Mutations in a minibinder against a peroxiredoxin

The target was peroxiredoxin from Mucilaginibacter conchicola.

Target sequence: MHNLNIINQIAESPVTNLELLCSGSAELRGEKEWRIRSTSGSPLFFVSDNFLEADVANPLQLIAAAWSASFISAVQIYCDYYRIGLPTPAAADAEIDLIMHYTGLRMAARLNVILQGISFEEANALVISAQHTCAYSKMLQKNIDVDINVVI

Starting binder: MTMTVDEAEAALELMLAHSVLVYGVPVEIRIYRDKETGEVDFETSKNPPEFVRDLREILDAMQ

Modelled complex:
Amino acid sequence: MHNLNIINQIAESPVTNLELLCSGSAELRGEKEWRIRSTSGSPLFFVSDNFLEADVANPLQLIAAAWSASFISAVQIYCDYYRIGLPTPAAADAEIDLIMHYTGLRMAARLNVILQGISFEEANALVISAQHTCAYSKMLQKNIDVDINVVI
Amino acid sequence: MTMTVDEAEAALELMLAHSVLVYGVPVEIRIYRDKETGEVDFETSKNPPEFVRDLREILDAMQ
């Protein structure tokens, strides 16, 4: 159950025309631990001060993991819908880069979707369908350079 | 077309991640819609102009 009292706390100067869609926070605990929370999303936790250490997840890796997991879920929905059996579970590798450009910050995103044991035509149909269903993919593709590949 | 709650959540997650990754700043963000115009906008607990511009670009790109 969401706590609607937080929404009402915004009302020191209530504007009856505004509808809150979502809210969230990024909090720093100590010097290194970030906590990201949203009204309906699962909390994300990560350590952000050293991207070279093997045991430290960086924020881009966490976003990439969420994207790949969301995309694979969409693929599995369409496997059921099209009655395509996967001999090996679907997998995806995602990379998201932040690129400083002279015009400002840009993002580039790449997703390799691994679909072993089916035809290229079946795999391509699954990926195209998943692109339309995956919220992260729809959001990214409108706004940045996104490259989604099928590996069979 | 008006932004759905799911799309707003996705934009919010990117805006929060951007705040951490690019600026290293703690922040609270709210995304809301004007019921009469359908316009979607946001408020933050941090308001440096460059930061707000970056977040606005993310939100606008998601619409």
């Amino acid at each position: 159950m969401h706590n609607l009292n937080i929404i009402n706390q915004i009302a020191e100067s209530p504007v009856t025309n505004l509808e809150l869609l979502c809210s969230g926070s990024a909090e720093l605990r100590g010097e290194k631990e970030w906590r990201i929370r949203s009204t309906s999303g699962s909390p994300l936790f990560f350590v952000s001060d050293n991207f070279l250490e093997a045991d430290v997840a960086n924020p881009l890796q966490l976003i990439a993991a969420a994207w790949s997991a969301s995309f694979i879920s969409a693929v599995q929905i369409y496997c059921d819908y099209y009655r395509i059996g996967l001999p090996t579970p679907a997998a995806a590798d995602a990379e998201i880069d932040l690129i400083m450009h002279y015009t400002g910050l840009r993002m580039a995103a790449r997703l390799n979707v691994i679909l072993q044991g089916i035809s290229f035509e079946e795999a391509n149909a699954l990926v195209i369908s998943a692109q339309h269903t995956c919220a992260y993919s729809k959001m990214l593709q409108k706004n940045i350079d996104v490259d989604i590949n099928v590996v069979i | 077309m008006t932004m759905t709650v799911d799309e707003a959540e996705a934009a919010l997650e990117l805006m929060l991640a951007h705040s951490v990754l690019v600026y290293g700043v703690p922040v609270e963000i709210r995304i809301y819609r004007d019921k009469e115009t359908g316009e979607v906008d946001f408020e933050t607990s941090k308001n440096p102009p460059e930061f707000v511009r970056d977040l606005r670009e993310i939100l606008d790109a998601m619409q």

All structures and binding effects described here were computed, not measured.

The first variant changed binder methionine 1 to serine, proline 26 to glutamate and methionine 62 to leucine. Once these were in the sequence, predicted affinity was higher. Pro26 had rested against target Trp34, whereas Glu26 also reached Glu27 and Leu28 and hydrogen-bonded to the Leu28 backbone. Position 1 stayed off the target, and position 62 lost its contact with target Met139. The added loop contacts may explain the gain. This became the running best.

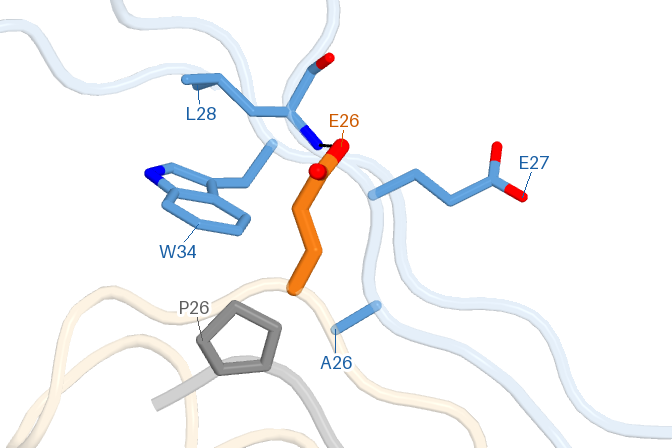
Proline 26 to glutamate near target Glu27, Leu28 and Trp34, with the old side chain gray, the new one orange and target residues blue. Throughout, dashed lines are the polar contacts of just the one model drawn; the text goes by what most predictions agree on, which may be fewer bonds.

Next came leucine 12 to valine, histidine 18 to leucine and leucine 62 to valine. In silico, this variant's affinity was on par with the running best. The shorter Val12 kept target Cys22 but lost Ser23, Val62 met target Met139, and neither residue at 18 made a lasting contact. Small gains and losses may have cancelled, and the mutations were not kept.

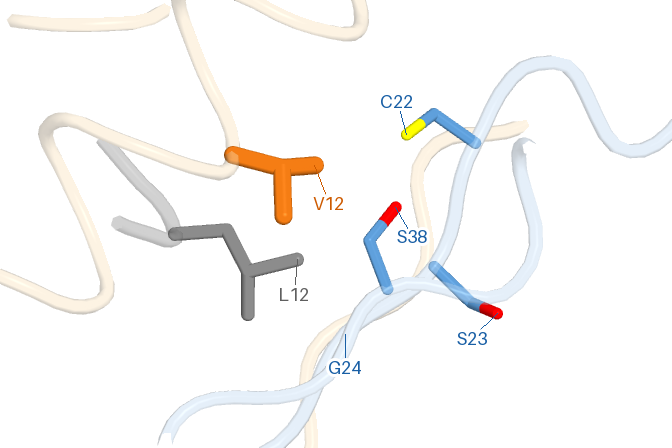
Leucine 12 to valine beside target Cys22 and Ser23.

With glutamate 26 to alanine, isoleucine 29 to leucine and lysine 35 to arginine in place, predicted binding stayed level. The binder shifted, and Ala26 only grazed the target, suggesting that the Glu26 contacts were not essential. Leu29 retained the backbone hydrogen bond to target Gly24, while Arg35 added target Leu18 to the lysine's contacts. The running best was unchanged.

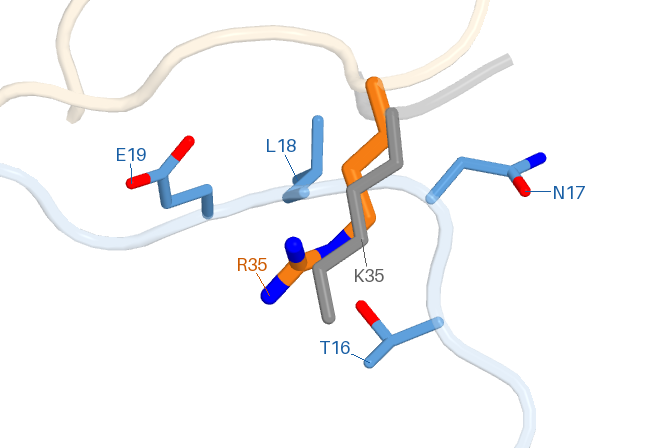
Lysine 35 to arginine alongside target Asn17, Leu18 and Glu19.

Once alanine 8 to phenylalanine, glutamate 26 to aspartate, aspartate 54 to methionine and glutamate 57 to alanine were introduced, predicted affinity was far lower. No reliable complex emerged, and the variant was dropped. Ala8, in the first helix, had sat against target Leu21, where a ring may not have fitted. Positions 54 and 57 had been off the interface, and the shorter Asp26 could also have contributed.

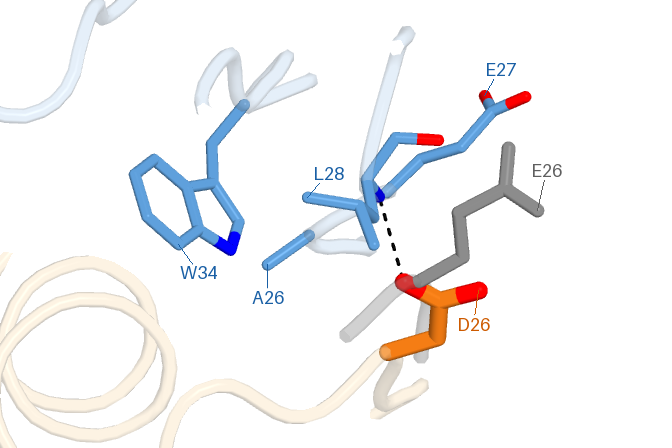
Glutamate 26 to aspartate near target Glu27, Leu28 and Trp34.

Another variant combined glutamate 7 to aspartate, valine 27 to tryptophan, isoleucine 31 to aspartate and glutamate 57 to arginine. In silico, its affinity declined sharply relative to the running best, and its placement was uncertain. Val27 and Ile31 had paired the binder's first strand with the target backbone at Ala26, Leu21 and Cys22. Aspartate suits strands poorly and tryptophan is bulky, so either might have disturbed that pairing. Positions 7 and 57 had held no stable contact.

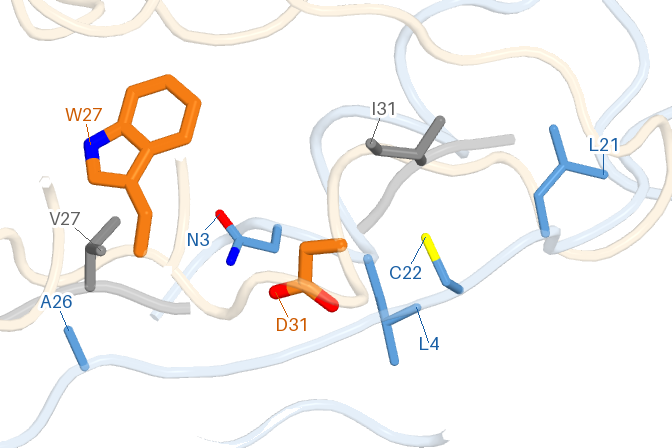
Isoleucine 31 to aspartate and valine 27 to tryptophan, laid onto the earlier pose near target Leu21, Cys22 and Ala26.

With glycine 24 to valine, isoleucine 29 to serine and serine 45 to isoleucine in place, predicted binding fell steeply, leaving no dependable model of the complex. Binder Gly24 had only brushed target Trp34, but its loop may have needed glycine's flexibility. Ile29 had bonded to the target's Gly24 through its backbone, and serine may have supported that strand less well than isoleucine or leucine. Ser45 had not engaged the target.

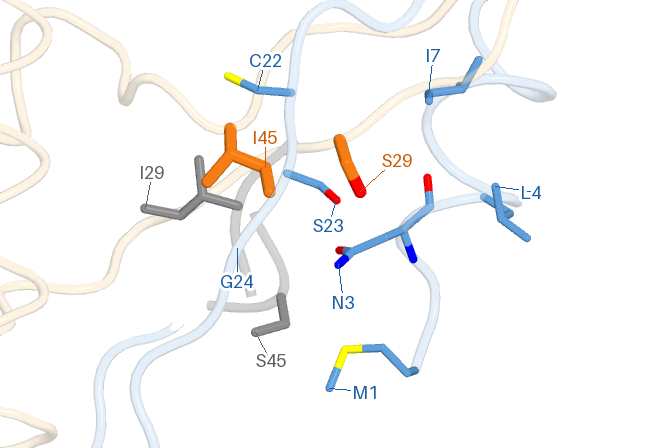
Isoleucine 29 to serine and serine 45 to isoleucine, laid onto the earlier pose with target Leu4, Ile7 and Gly24.

Once glutamate 26 to proline and glutamate 57 to isoleucine were in the sequence, predicted affinity was lower. The binder shifted, and the restored proline touched only target Trp34, giving up the Leu28 hydrogen bond. Position 57 made no contact either way. Since alanine had been tolerated at 26, the lost bond was an incomplete explanation; proline's rigidity or Ile57 may have mattered. Glu26 stayed.

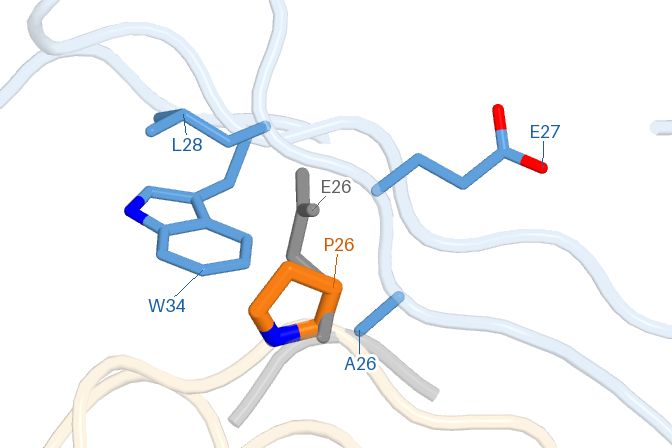
Glutamate 26 to proline near target Leu28 and Trp34.

The next mutations were leucine 21 to glutamate and aspartate 34 to asparagine. In silico, affinity dropped far below the running best, and the binder could not be placed with confidence. Binder Leu21 had lain against target Pro59, where a partly buried charge would probably be costly. Asp34 had only skimmed target Asn17 and Leu18, though its share of the loss was unknown.

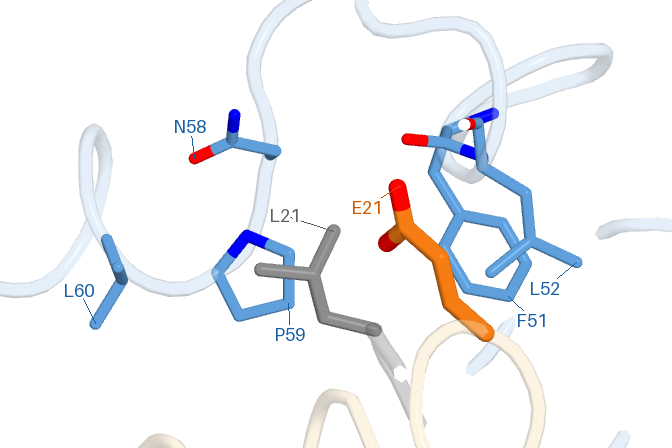
Leucine 21 to glutamate, laid onto the earlier pose near target Phe51, Pro59 and Leu60.

With histidine 18 to phenylalanine, glutamate 36 to lysine, glutamate 43 to arginine and alanine 61 to methionine in place, predicted binding rose greatly. Neither His18 nor Ala61 had held a contact in the running best. Phe18 now met target Leu98 and Leu105, and Met61, in the second helix, reached Leu105, Met107 and Ile144. Lys36 let go of target Asn17, and Arg43 made only glancing contact. The binder also shifted, and its Glu7 formed a salt bridge with target Lys138. Covering the hydrophobic patch was a plausible cause, though no mutation was tested alone. All four were carried forward.

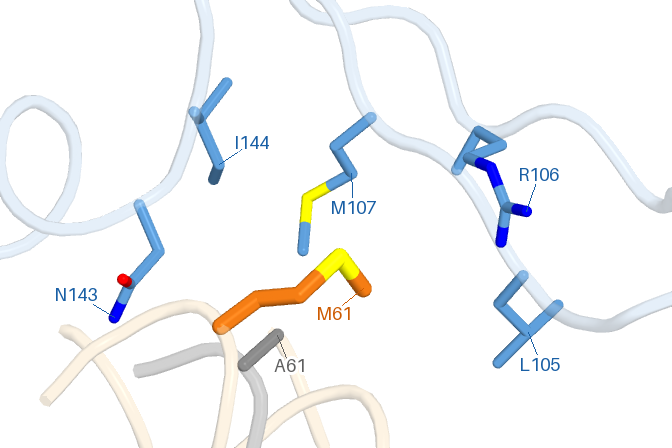
Alanine 61 to methionine among target Leu105, Met107 and Ile144.

Once glutamate 7 to aspartate, leucine 14 to phenylalanine, leucine 16 to glutamine and lysine 35 to glutamate were introduced, predicted affinity was much lower. The shorter Asp7 lost the salt bridges to target Lys138 and Lys142, and Glu35 put a negative charge beside target Glu19. Phe14 added target Met107 and Leu140, while Gln16 traded close contact with Gly24 and Ser25 for hydrogen bonds to the target backbone. The poorer charge pairing may have outweighed the new contacts. None was kept.

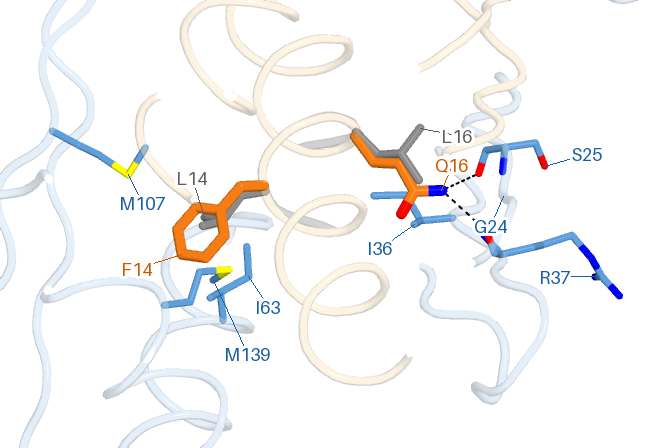
Leucine 14 to phenylalanine and leucine 16 to glutamine, with target Ser25, Ile36, Arg37, Ile63, Met107 and Met139.

Threonine 44 to serine, asparagine 47 to proline and glutamate 50 to aspartate followed. In silico, this variant's affinity matched the running best. Only Asn47 had approached the target, faintly at Asn8, and none of the replacements made lasting contact. These positions seemed to matter little, and the variant was set aside.

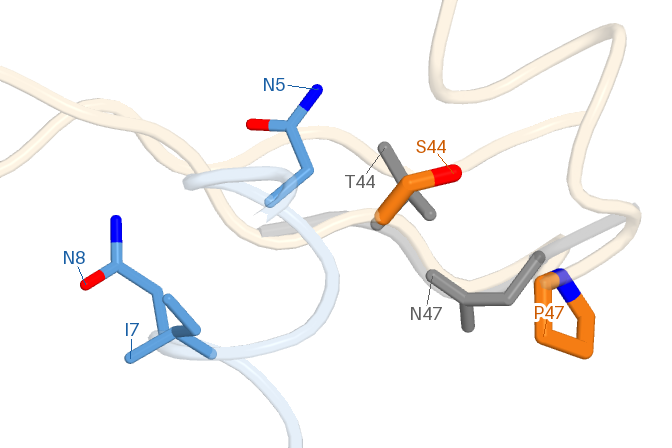
Asparagine 47 to proline and threonine 44 to serine, with target Asn5, Ile7 and Asn8.

With glutamate 13 to leucine, aspartate 34 to asparagine and lysine 46 to aspartate in place, predicted binding fell. Glu13 had hydrogen-bonded to target Tyr136 and touched Leu44 and Ile63; leucine, which has no polar tip, kept only Ile63. Asn34 loosened the contact with target Leu18, and position 46 stayed clear. Either loss could have contributed, and the running best stood.

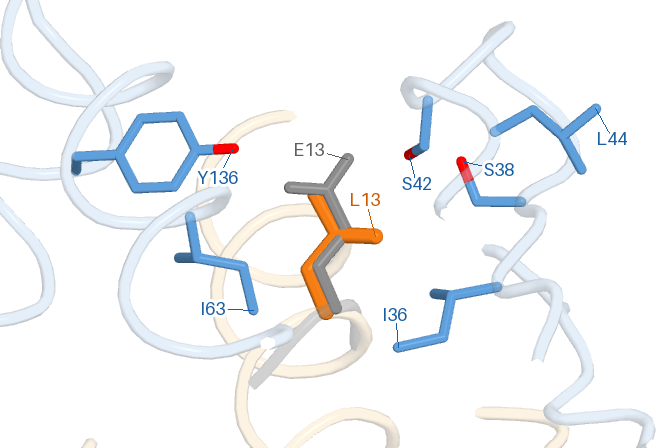
Glutamate 13 to leucine near target Leu44, Ile63 and Tyr136.

Once aspartate 6 to glutamate, alanine 17 to serine, leucine 62 to phenylalanine and glutamine 63 to histidine were in the sequence, predicted affinity was far lower, with no trustworthy binding arrangement. Ala17 had sat against target Pro59, and Leu62 against Met139 and Leu140. A hydroxyl at the first nonpolar site or a ring at the second may have fitted badly. Asp6 and Gln63 had been peripheral.

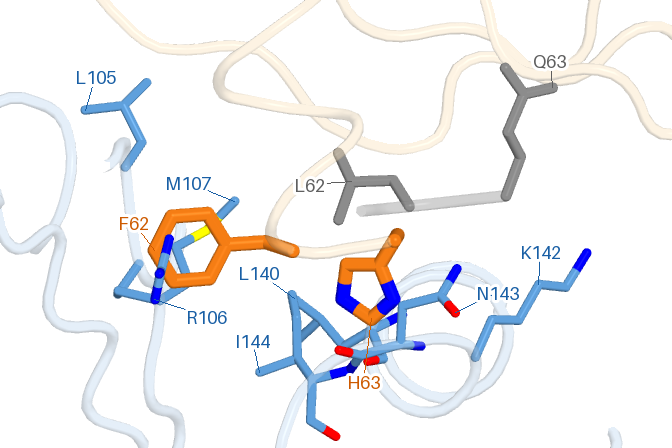
Leucine 62 to phenylalanine and glutamine 63 to histidine, laid onto the earlier pose near target Leu140, Lys142 and Asn143.

The next variant carried leucine 21 to glutamine and lysine 36 to glutamate. In silico, its affinity improved over the running best. Gln21 gave up the leucine's contact with target Phe51, but kept Pro59 and Leu60, added Asn58 and hydrogen-bonded to the Leu60 backbone. Unlike glutamate, glutamine is neutral and can donate a hydrogen bond, which may explain their different showing. The restored Glu36 only brushed target Asn17. Both mutations were carried forward.

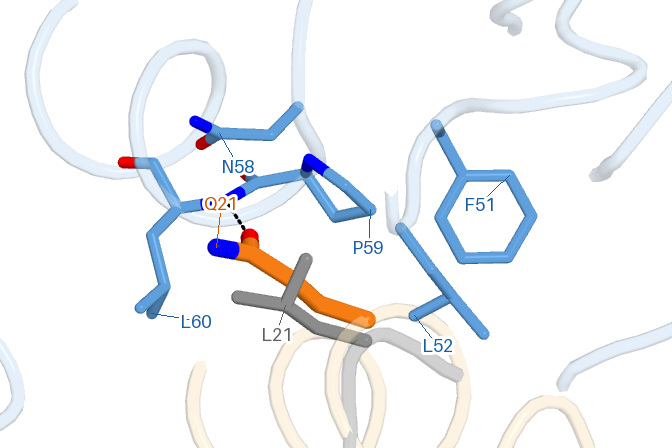
Leucine 21 to glutamine near target Phe51, Asn58, Pro59 and Leu60.

With alanine 17 to tyrosine, isoleucine 31 to arginine and lysine 35 to glutamine in place, predicted binding fell heavily, and the complex could not be modelled reliably. Ala17 had nestled against target Pro59 and Ile63, probably leaving little room for tyrosine. Arg31, like the earlier aspartate, put a charge where isoleucine had met target Cys22. Gln35 also removed a positive charge near target Glu19.

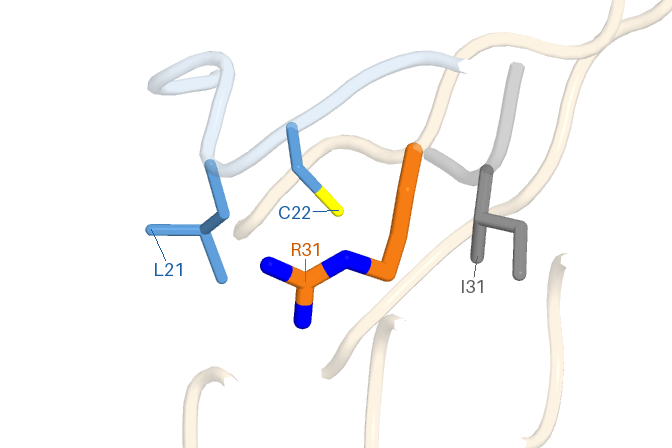
Isoleucine 31 to arginine, laid onto the earlier pose beside target Leu21 and Cys22.

Once alanine 11 to arginine, valine 25 to leucine, methionine 61 to phenylalanine and leucine 62 to methionine were introduced, predicted affinity was much lower. Phe61 met target Leu60 instead of Leu105, Arg106, Met107 and Ile144, and Met62 no longer held Met139 and Leu140. Binder Glu7 also lost its salt bridge to target Lys138. Positions 11 and 25 made little contact before or after. The second helix appeared to have lost its seat, and the variant was dropped.

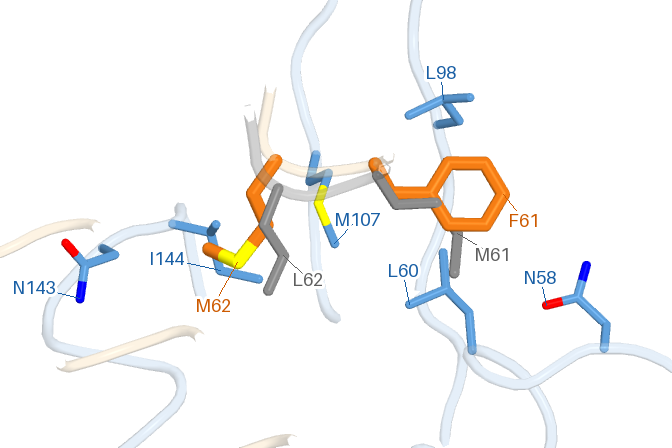
Methionine 61 to phenylalanine and leucine 62 to methionine, with the old binder laid onto the new pose near target Leu60, Met107 and Ile144.

Glutamate 7 to leucine was then paired with glutamine 21 to threonine. In silico, affinity declined sharply relative to the running best, and no credible complex formed. Leucine could not make salt bridges to target Lys138 and Lys142, and threonine, short and ill-suited to helices, may not have reached the Leu60 backbone. The two effects could not be separated.

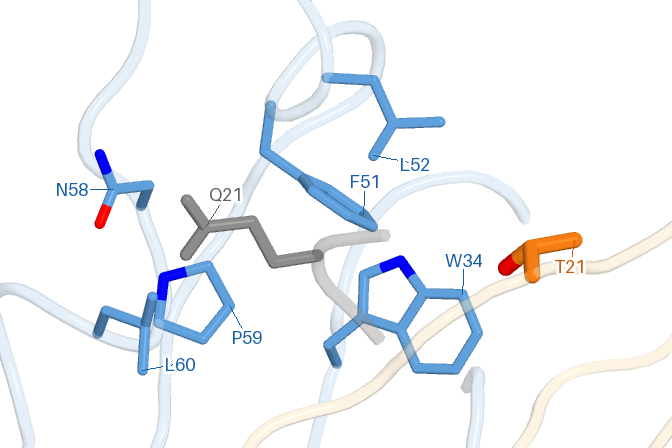
Glutamine 21 to threonine, laid onto the earlier pose near target Asn58, Pro59 and Leu60.

The best design overall was the variant that introduced Gln21. It carried Ser1, Phe18, Gln21, Glu26, Arg43, Met61 and Leu62, and its predicted binding was far better than the starting binder's, with a confidently modelled interface.

Final binder: STMTVDEAEAALELMLAFSVQVYGVEVEIRIYRDKETGEVDFRTSKNPPEFVRDLREILDMLQ

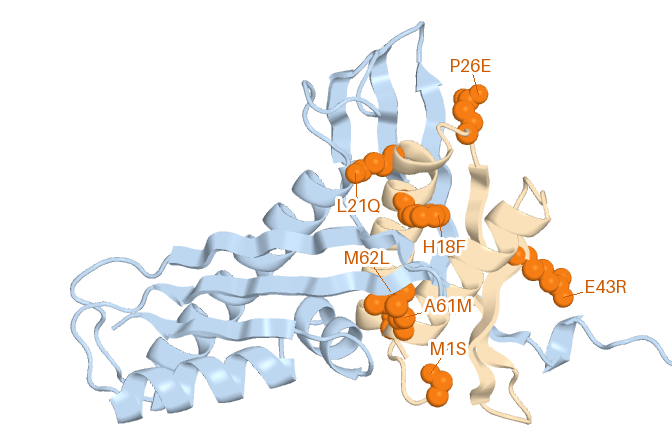
The final complex, with the target pale blue, the binder pale orange and side chains that differ from the start as orange spheres.

Although mutations were always tested in groups, the predictions favored a consistent pattern. The binder's first strand paired with the target backbone from Glu19 to Ala26, best supported by nonpolar, strand-forming residues at 27, 29 and 31. Phe18, Met61 and Leu62 covered the hydrophobic target surface formed by Leu98, Leu105, Met107, Met139, Leu140 and Ile144. Small alanines suited binder positions 8 and 17, which faced target Leu21 and Pro59.

Around these, the predictions favored polar side chains with enough reach: Glu7 for target Lys138 and Lys142, Glu13 for Tyr136, neutral Gln21 for the Leu60 backbone, and lysine or arginine at 35 beside Glu19. Glu26 was useful at most, not essential. They disfavored variants with rings at 8, 17, 61 or 62, a charge at 21 or 31, an acid at 35, or a shorter or nonpolar residue at 7.